# Designing a minibinder against NifX

The target is the nitrogenase molybdenum-iron protein NifX from Campylobacterales.

Target sequence: MKIAFASKQNLYIDEHFGWCERFFVYEVNGDSFSFVCEIDSSLKYEDEAEKLLYKIECIDGCDIVYVLQIGPKAANMVQNAGIFPLKSSIQTHSIQEALQKIQELINENPPLWLKRILLKTQGDE

Starting binder: GPGSLSPEVERFLERMAAAARRGDKEEMKRLYREYFQAEVESEEDERVMENMMRNYAKMLLPPNQ

Here is the predicted structure of the unmutated complex.
């Protein structure tokens, strides 16, 4: 399962979806999590819809996007693209803490939305 | 607290799932507005909200087999 984090320095979930200049991608499963790559998302667009489509294209192939904040229109577009949006709502929520919690949920009785993501990533041959 | 998905997100998803299971569309709209701090004023805003509620129901409820 791949998670893209909107982050300034790959430490905290501290950037808004629509304004972040970078995403940091991690792979997570029940046994481990590991850093995959940094994605540049710094291109500027005047049109909001084009900007949001660009952000979504940057994170194509991720299962979850985890951000400080995301507006309802952006969240709608992200979900329509098959990516589940989460928000930290606080600038001090660390990427490592979020990965540890997601891993705990995977191992202990994942909620249905997470089960669906996990089954999709396992059954997608 | 630390080591959580944010209590706000967990509470929202739990309450949204419960409202969707009951078919309580007015509660789903209330939860949406609260979570996104959304002003739903235009027809476009309403279409976005309704599509989001549908998407959450698809993700949060068991499928109809």
């Amino acid at each position: 399962m791949k998670i893209a984090f909107a982050s300034k320095q790959n430490l905290y979930i501290d950037e808004h979806f629509g304004w972040c200049e970078r995403f940091f991608v991690y792979e997570v499963n029940g046994d481990s999590f590991s850093f995959v790559c940094e994605i540049d998302s710094s291109l500027k667009y005047e049109d909001e819809a084009e900007k949001l489509l660009y952000k979504i294209e940057c994170i194509d192939g991720c299962d979850i996007v985890y951000v400080l904040q995301i507006g309802p229109k952006a969240a709608n577009m992200v979900q329509n693209a098959g990516i589940f949006p989460l928000k930290s709502s606080i600038q001090t929520h660390s990427i490592q803490e979020a990965l540890q919690k997601i891993q705990e949920l995977i191992n202990e009785n994942p909620p249905l939305w997470l089960k669906r993501i996990l089954l999709k990533t396992q059954g997608d041959e | 607290g630390p080591g959580s998905l944010s209590p706000e997100v967990e509470r929202f998803l739990e309450r949204m799932a419960a409202a969707a299971r009951r078919g309580d569309k007015e509660e789903m709209k209330r939860l949406y507005r609260e979570y996104f701090q959304a002003e739903v004023e235009s027809e476009e805003d309403e279409r976005v909200m309704e599509n989001m509620m549908r998407n959450y129901a698809k993700m949060l409820l068991p499928p109809n087999q």

Every structure and effect described here comes from a computed prediction, not a measurement.

## The binder's helices

Problem: What happens when the starting binder takes two swaps, Leu13 to Met and Asn51 to Leu?

Solution: The pair is predicted to be very harmful. Leu13 in helix 1 rests against target Phe84 and Trp113, while Asn51 in helix 3 hydrogen-bonds to target Asn76 and Asn80. The mutant cannot be placed reliably on the target. A leucine side chain cannot make those bonds, but either swap could be responsible.

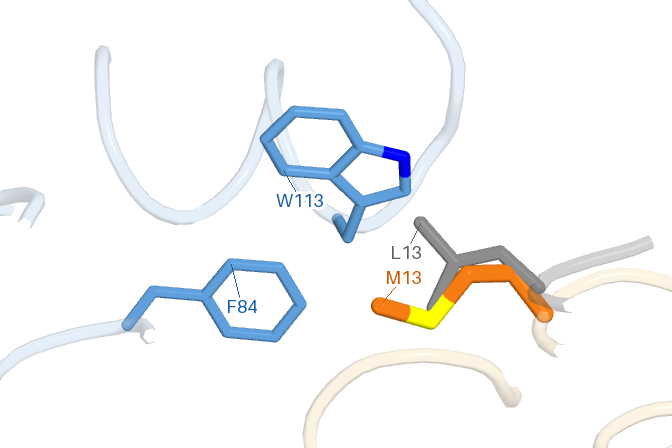
Binder Leu13 to Met, with the old side chain gray, the new one orange, and target Phe84 and Trp113 blue. The close-ups each come from a single predicted structure, whose polar contacts are dashed; the discussion ignores those that don't recur across predictions.

Problem: How does the binder fare with Phe36 to Trp and Met59 to Ile?

Solution: The predicted effect is strongly negative. Phe36 in helix 2 lies against target Gly71, Pro72 and Ala75, and Met59 in helix 3 against target Phe84, Trp113 and Ile117. No dependable arrangement emerges for the mutant. Both replacements are hydrophobic, so shape may be the trouble at either site.

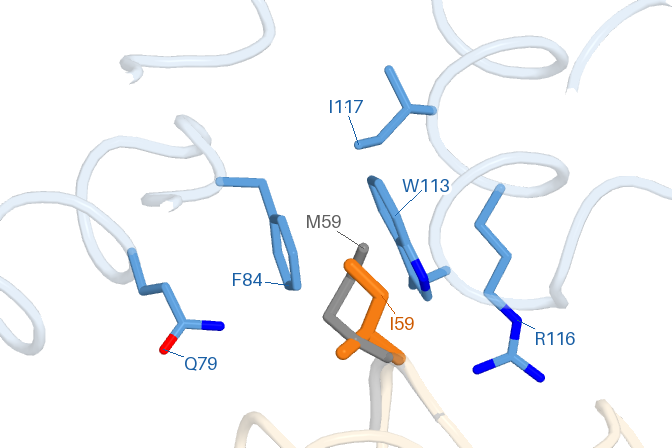
Binder Met59 to Ile, near target Phe84, Trp113 and Ile117.

Problem: What does binder Phe36 to Lys do?

Solution: This swap is predicted to impair binding severely, leaving the binder's position uncertain. A flexible, charged side chain probably suits the nonpolar patch around target Pro72 and Ala75 much less than the ring does.

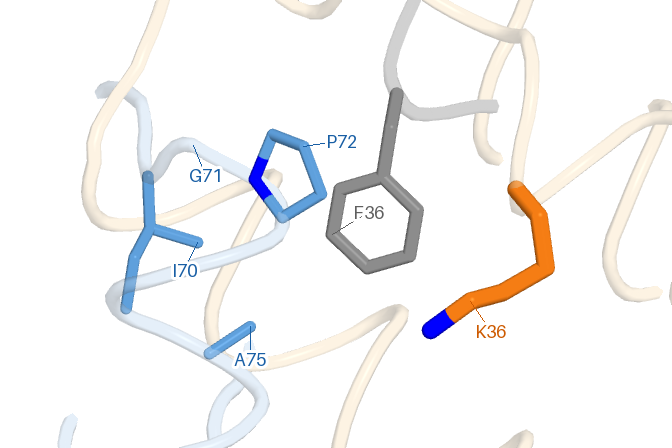
Binder Phe36 to Lys, overlaid on the earlier design's pose beside target Ile70, Gly71, Pro72 and Ala75.

Problem: What follows from binder Leu60 to Gly?

Solution: The swap is predicted to be highly damaging. Leu60 in helix 3 leans on target Trp113, and the mutant yields no convincing complex. Glycine removes that side chain and may also loosen the helix.

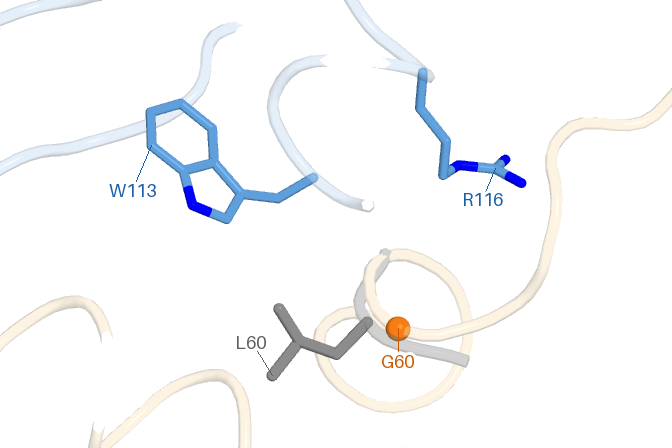
Binder Leu60 to Gly, with target Trp113 and Arg116.

Problem: What is the effect of binder Phe36 to Tyr?

Solution: It is predicted to be helpful, and this mutant becomes the best design so far. Tyrosine keeps the contacts with target Gly71, Pro72 and Ala75, while binder Tyr56 gains a hydrogen bond to target Gln79. The added hydroxyl has no evident bonding partner on the target, so the benefit may be indirect.

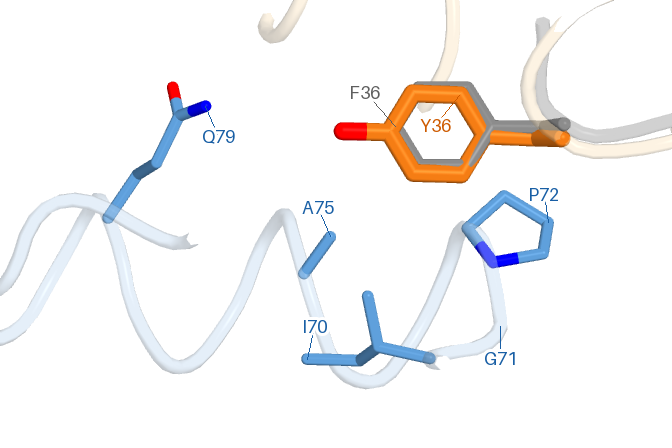
Binder Phe36 to Tyr, with target Gly71, Pro72, Ala75 and Gln79.

Problem: With Tyr36 carried forward, what does binder Met59 to Glu do?

Solution: Its predicted effect is sharply negative. Glutamate still touches target Phe84 and keeps the backbone bond to Arg116, but loses methionine's packing against Trp113, Arg116 and Ile117. Binder Tyr56 also loses contacts with target Gln79 and Phe84. Placing a charge in this largely hydrophobic patch is probably costly.

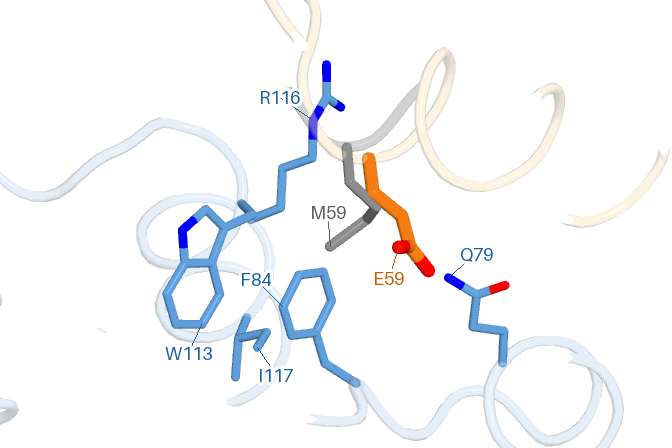
Binder Met59 to Glu, among target Phe84, Trp113, Arg116 and Ile117.

## The binder's N-terminal loop and the patch around target Pro72

Problem: What if binder Ser4 to Glu accompanies Tyr36 to Phe?

Solution: Together they are predicted to be harmful. Loop position 4 loses its backbone hydrogen bond to target His93, and the glutamate only grazes His93 and Lys101. Phe36 packs where tyrosine does, but the bond from binder Tyr56 to target Gln79 disappears. This fits the earlier preference for tyrosine, though Glu4 may contribute.

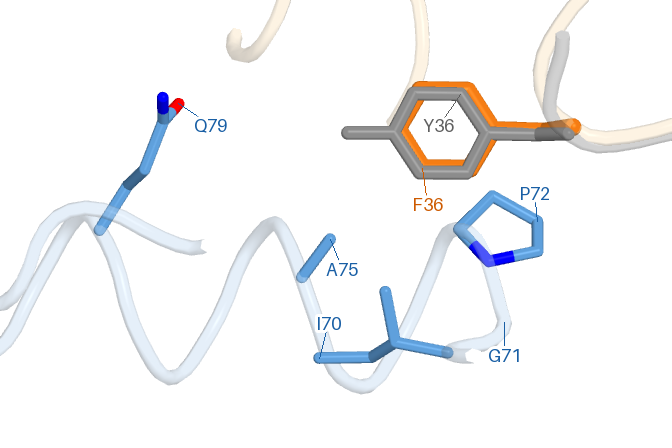
Binder Tyr36 to Phe, with target Gly71, Pro72, Ala75 and Gln79.

Problem: How does binder Leu5 to Val turn out?

Solution: Valine is predicted to impair binding. Leu5 reaches from the loop to target Tyr66, Lys101, Ile102 and Trp113, whereas valine retains only Lys101. The shorter side chain seems unable to fill this pocket.

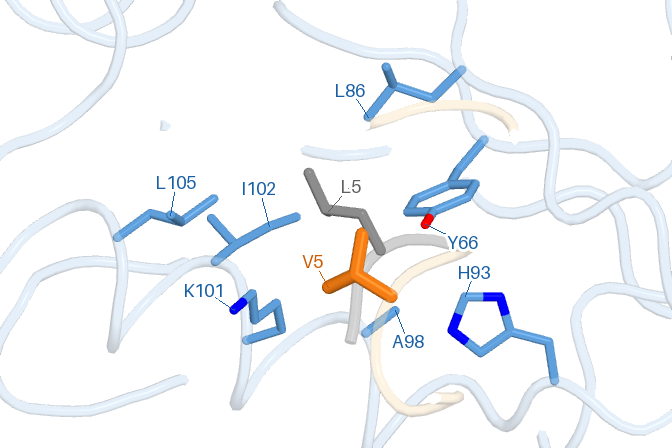
Binder Leu5 to Val, near target Tyr66, Lys101 and Ile102.

Problem: What comes of binder Ser4 to Asp with Glu44 to Leu?

Solution: The predicted effect is negative. Position 4 trades its backbone bond to target His93 for a salt bridge to Lys101. In helix 3, position 44 gives up a salt bridge to target Lys73 and instead rests against Pro72 and Lys73. Binder Leu5 also loses contact with target Lys101 and Ile102. The losses apparently outweigh the gains, but neither swap can be singled out.

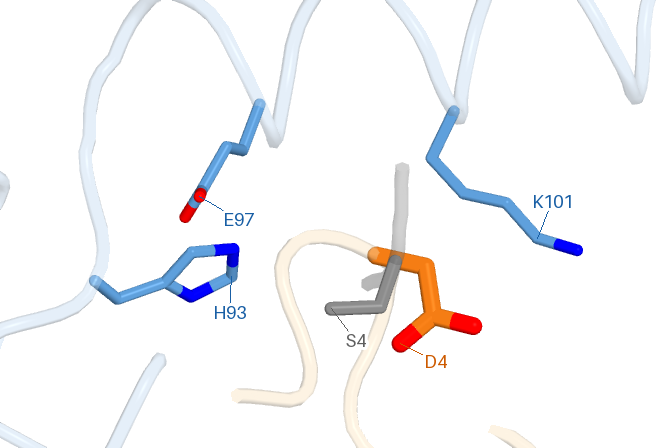
Binder Ser4 to Asp, with target His93, Glu97 and Lys101.

Problem: And binder Leu5 to Arg?

Solution: Arginine is predicted to be damaging. It makes no lasting target contact in place of leucine's packing. Binder Ser4 also loses its bond to target His93, and binder Glu8 its salt bridge to target Lys87. The hydrophobic pocket probably excludes the charge, unsettling the neighbouring residues.

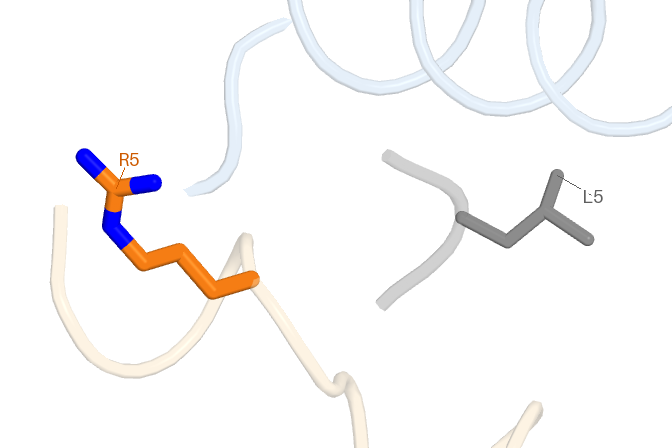
Binder Leu5 to Arg, with the old binder overlaid on the new pose and no target residue near enough to draw.

## Binder position 32 and the N-terminal tip

Problem: What does binder Tyr32 to Asn change?

Solution: It is predicted to be very harmful. Tyr32 in helix 2 touches target Pro72, and the mutant has no trustworthy placement. Asparagine is small, polar and poorly suited to helices, so it may weaken the binder's own structure.

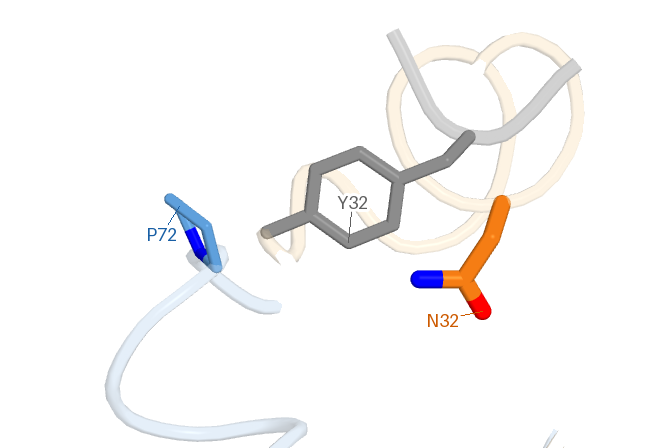
Binder Tyr32 to Asn, beside target Pro72.

Problem: How does the binder respond to Gly3 to Ser?

Solution: The swap is predicted to be harmless, with no clear gain, and is not kept. Glycine only brushes target Glu97, Gln100 and Lys101, and serine is similarly marginal near Lys101 and Glu104. This loop position seems peripheral, although binder Leu5 loses its contact with target Tyr66.

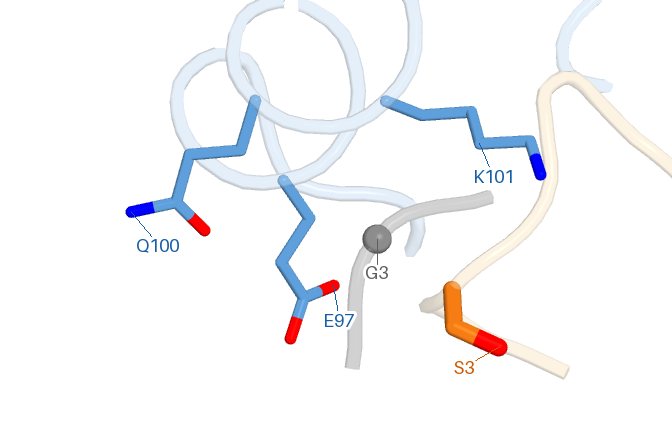
Binder Gly3 to Ser, with target Glu97, Gln100 and Lys101.

Problem: What results from binder Gly1 to Ser plus Tyr32 to Met?

Solution: The pair is predicted to improve binding, and both swaps enter the best design so far. Position 1 has no stable target contact before or after, and Met32 gives up tyrosine's contact with target Pro72. Elsewhere, binder Tyr36 reaches target Ile70, binder Met52 reaches target Pro72, and the backbone of binder Leu5 bonds to target Tyr66, while some other contacts lapse.

Neither swap can be credited alone. Still, position 32 evidently need not touch the target, and methionine may support the helix where asparagine does not.

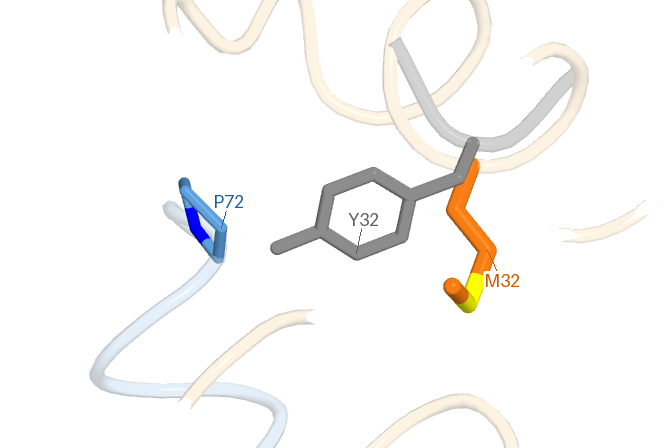
Binder Tyr32 to Met, beside target Pro72.

## Around target Pro72, Lys101 and Lys87

Problem: With Ser1 and Met32 in place, what does binder Tyr36 to Gln do?

Solution: The predicted effect is strongly negative. Tyrosine covers target Ile70, Pro72 and Ala75, whereas the mutant cannot be positioned with confidence. As with lysine, a flexible polar chain appears to be a poor substitute for the ring.

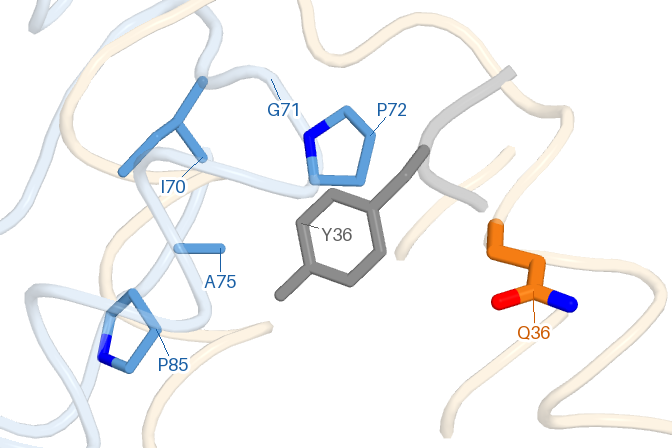
Binder Tyr36 to Gln, overlaid on the earlier design's pose near target Ile70, Pro72 and Ala75.

Problem: What about binder Leu5 to Met?

Solution: Methionine is predicted to be tolerated, but brings no advantage, so leucine stays. It keeps contact with target Lys101 and Trp113 while losing Ile102, Leu105 and the backbone bond to Tyr66. New backbone bonds from binder Gly3 and Ser4 to target Glu104 and Glu97, respectively, may compensate.

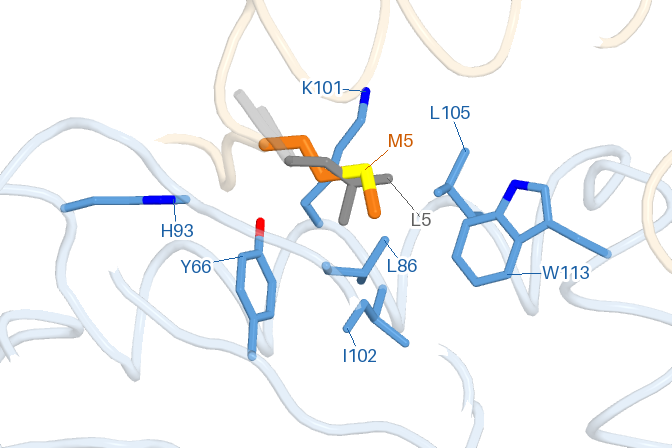
Binder Leu5 to Met, among target Tyr66, Lys101, Ile102, Leu105 and Trp113.

Problem: How do binder Tyr35 to Gln and Val48 to Leu fare together?

Solution: They are predicted to impair binding. Position 35 in helix 2 keeps its backbone bond to target Lys87 but no longer packs against it. In helix 3, Leu48 adds target Pro72 and Lys73 to valine's contact with Asn76. Binder Leu5 loses its bond to target Tyr66. Losing the ring may matter, though the two effects cannot be separated.

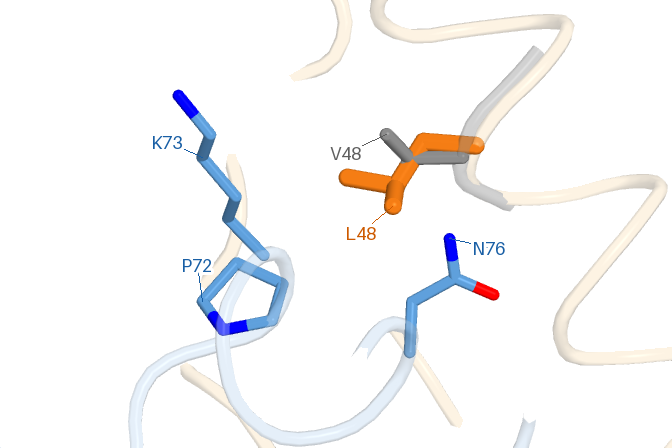
Binder Val48 to Leu, with target Pro72, Lys73 and Asn76.

Problem: What happens with binder Val9 to Thr?

Solution: This swap is predicted to be advantageous and joins the best design so far. Val9 in helix 1 rests against target Lys87, whereas threonine hydrogen-bonds to that residue's backbone. Binder Ser6 gains a bond to the same backbone, and binder Ser4 a backbone bond to target Glu97. Threonine probably suits this strand because it adds a hydroxyl while keeping valine's shape.

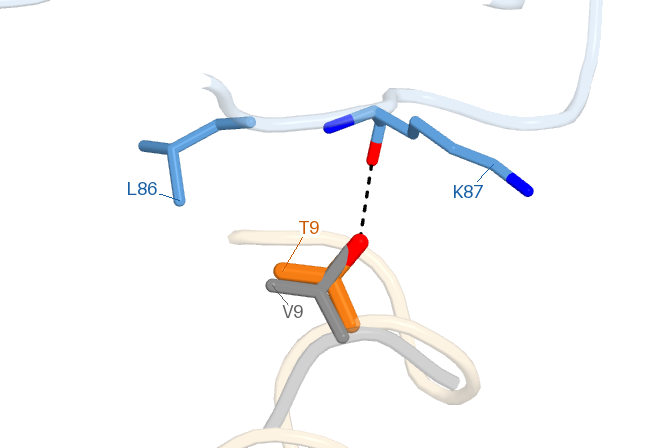
Binder Val9 to Thr, with target Leu86 and Lys87.

## The whole interface

The best design overall carries Gly1 to Ser, Val9 to Thr, Tyr32 to Met and Phe36 to Tyr, and its predicted binding is far better than that of the starting binder.

Final binder: SPGSLSPETERFLERMAAAARRGDKEEMKRLMREYYQAEVESEEDERVMENMMRNYAKMLLPPNQ

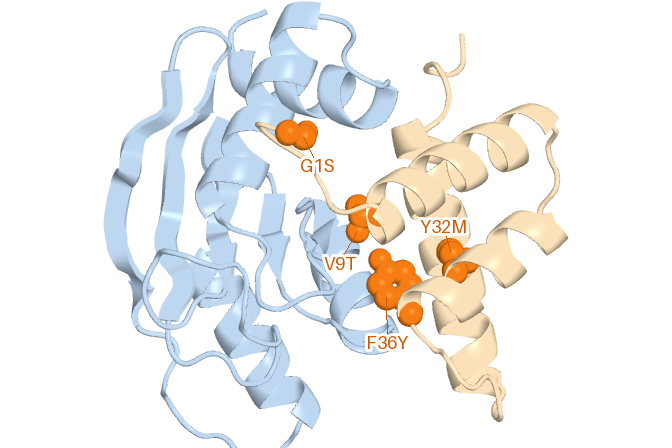
The final complex, with the target pale blue, the binder pale orange, and side chains that differ from the start as orange spheres.

The predictions favor a binder that covers three largely nonpolar areas of NifX. Against target Ile70, Pro72 and Ala75, they prefer an aromatic ring at binder position 36, with tyrosine ahead of phenylalanine. Around target Phe84 and Trp113, they favor keeping binder Met59 and Leu60, with Leu13 packing alongside. Near target Tyr66, Lys101 and Ile102, binder position 5 needs a hydrophobic side chain with enough reach, such as leucine or methionine.

Among the polar contacts, the predictions favor threonine at binder position 9, bonded to the backbone of target Lys87. The best design also keeps binder Glu8 and Tyr35 at target Lys87, binder Glu44 at target Lys73, and binder Asn51 at target Asn76 and Asn80, though none of these is tested alone. Binder position 32 appears to accept tyrosine or methionine.

In the binder, the predictions argue against lysine or glutamine at 36, glutamate at 59, glycine at 60, asparagine at 32, and valine or arginine at 5.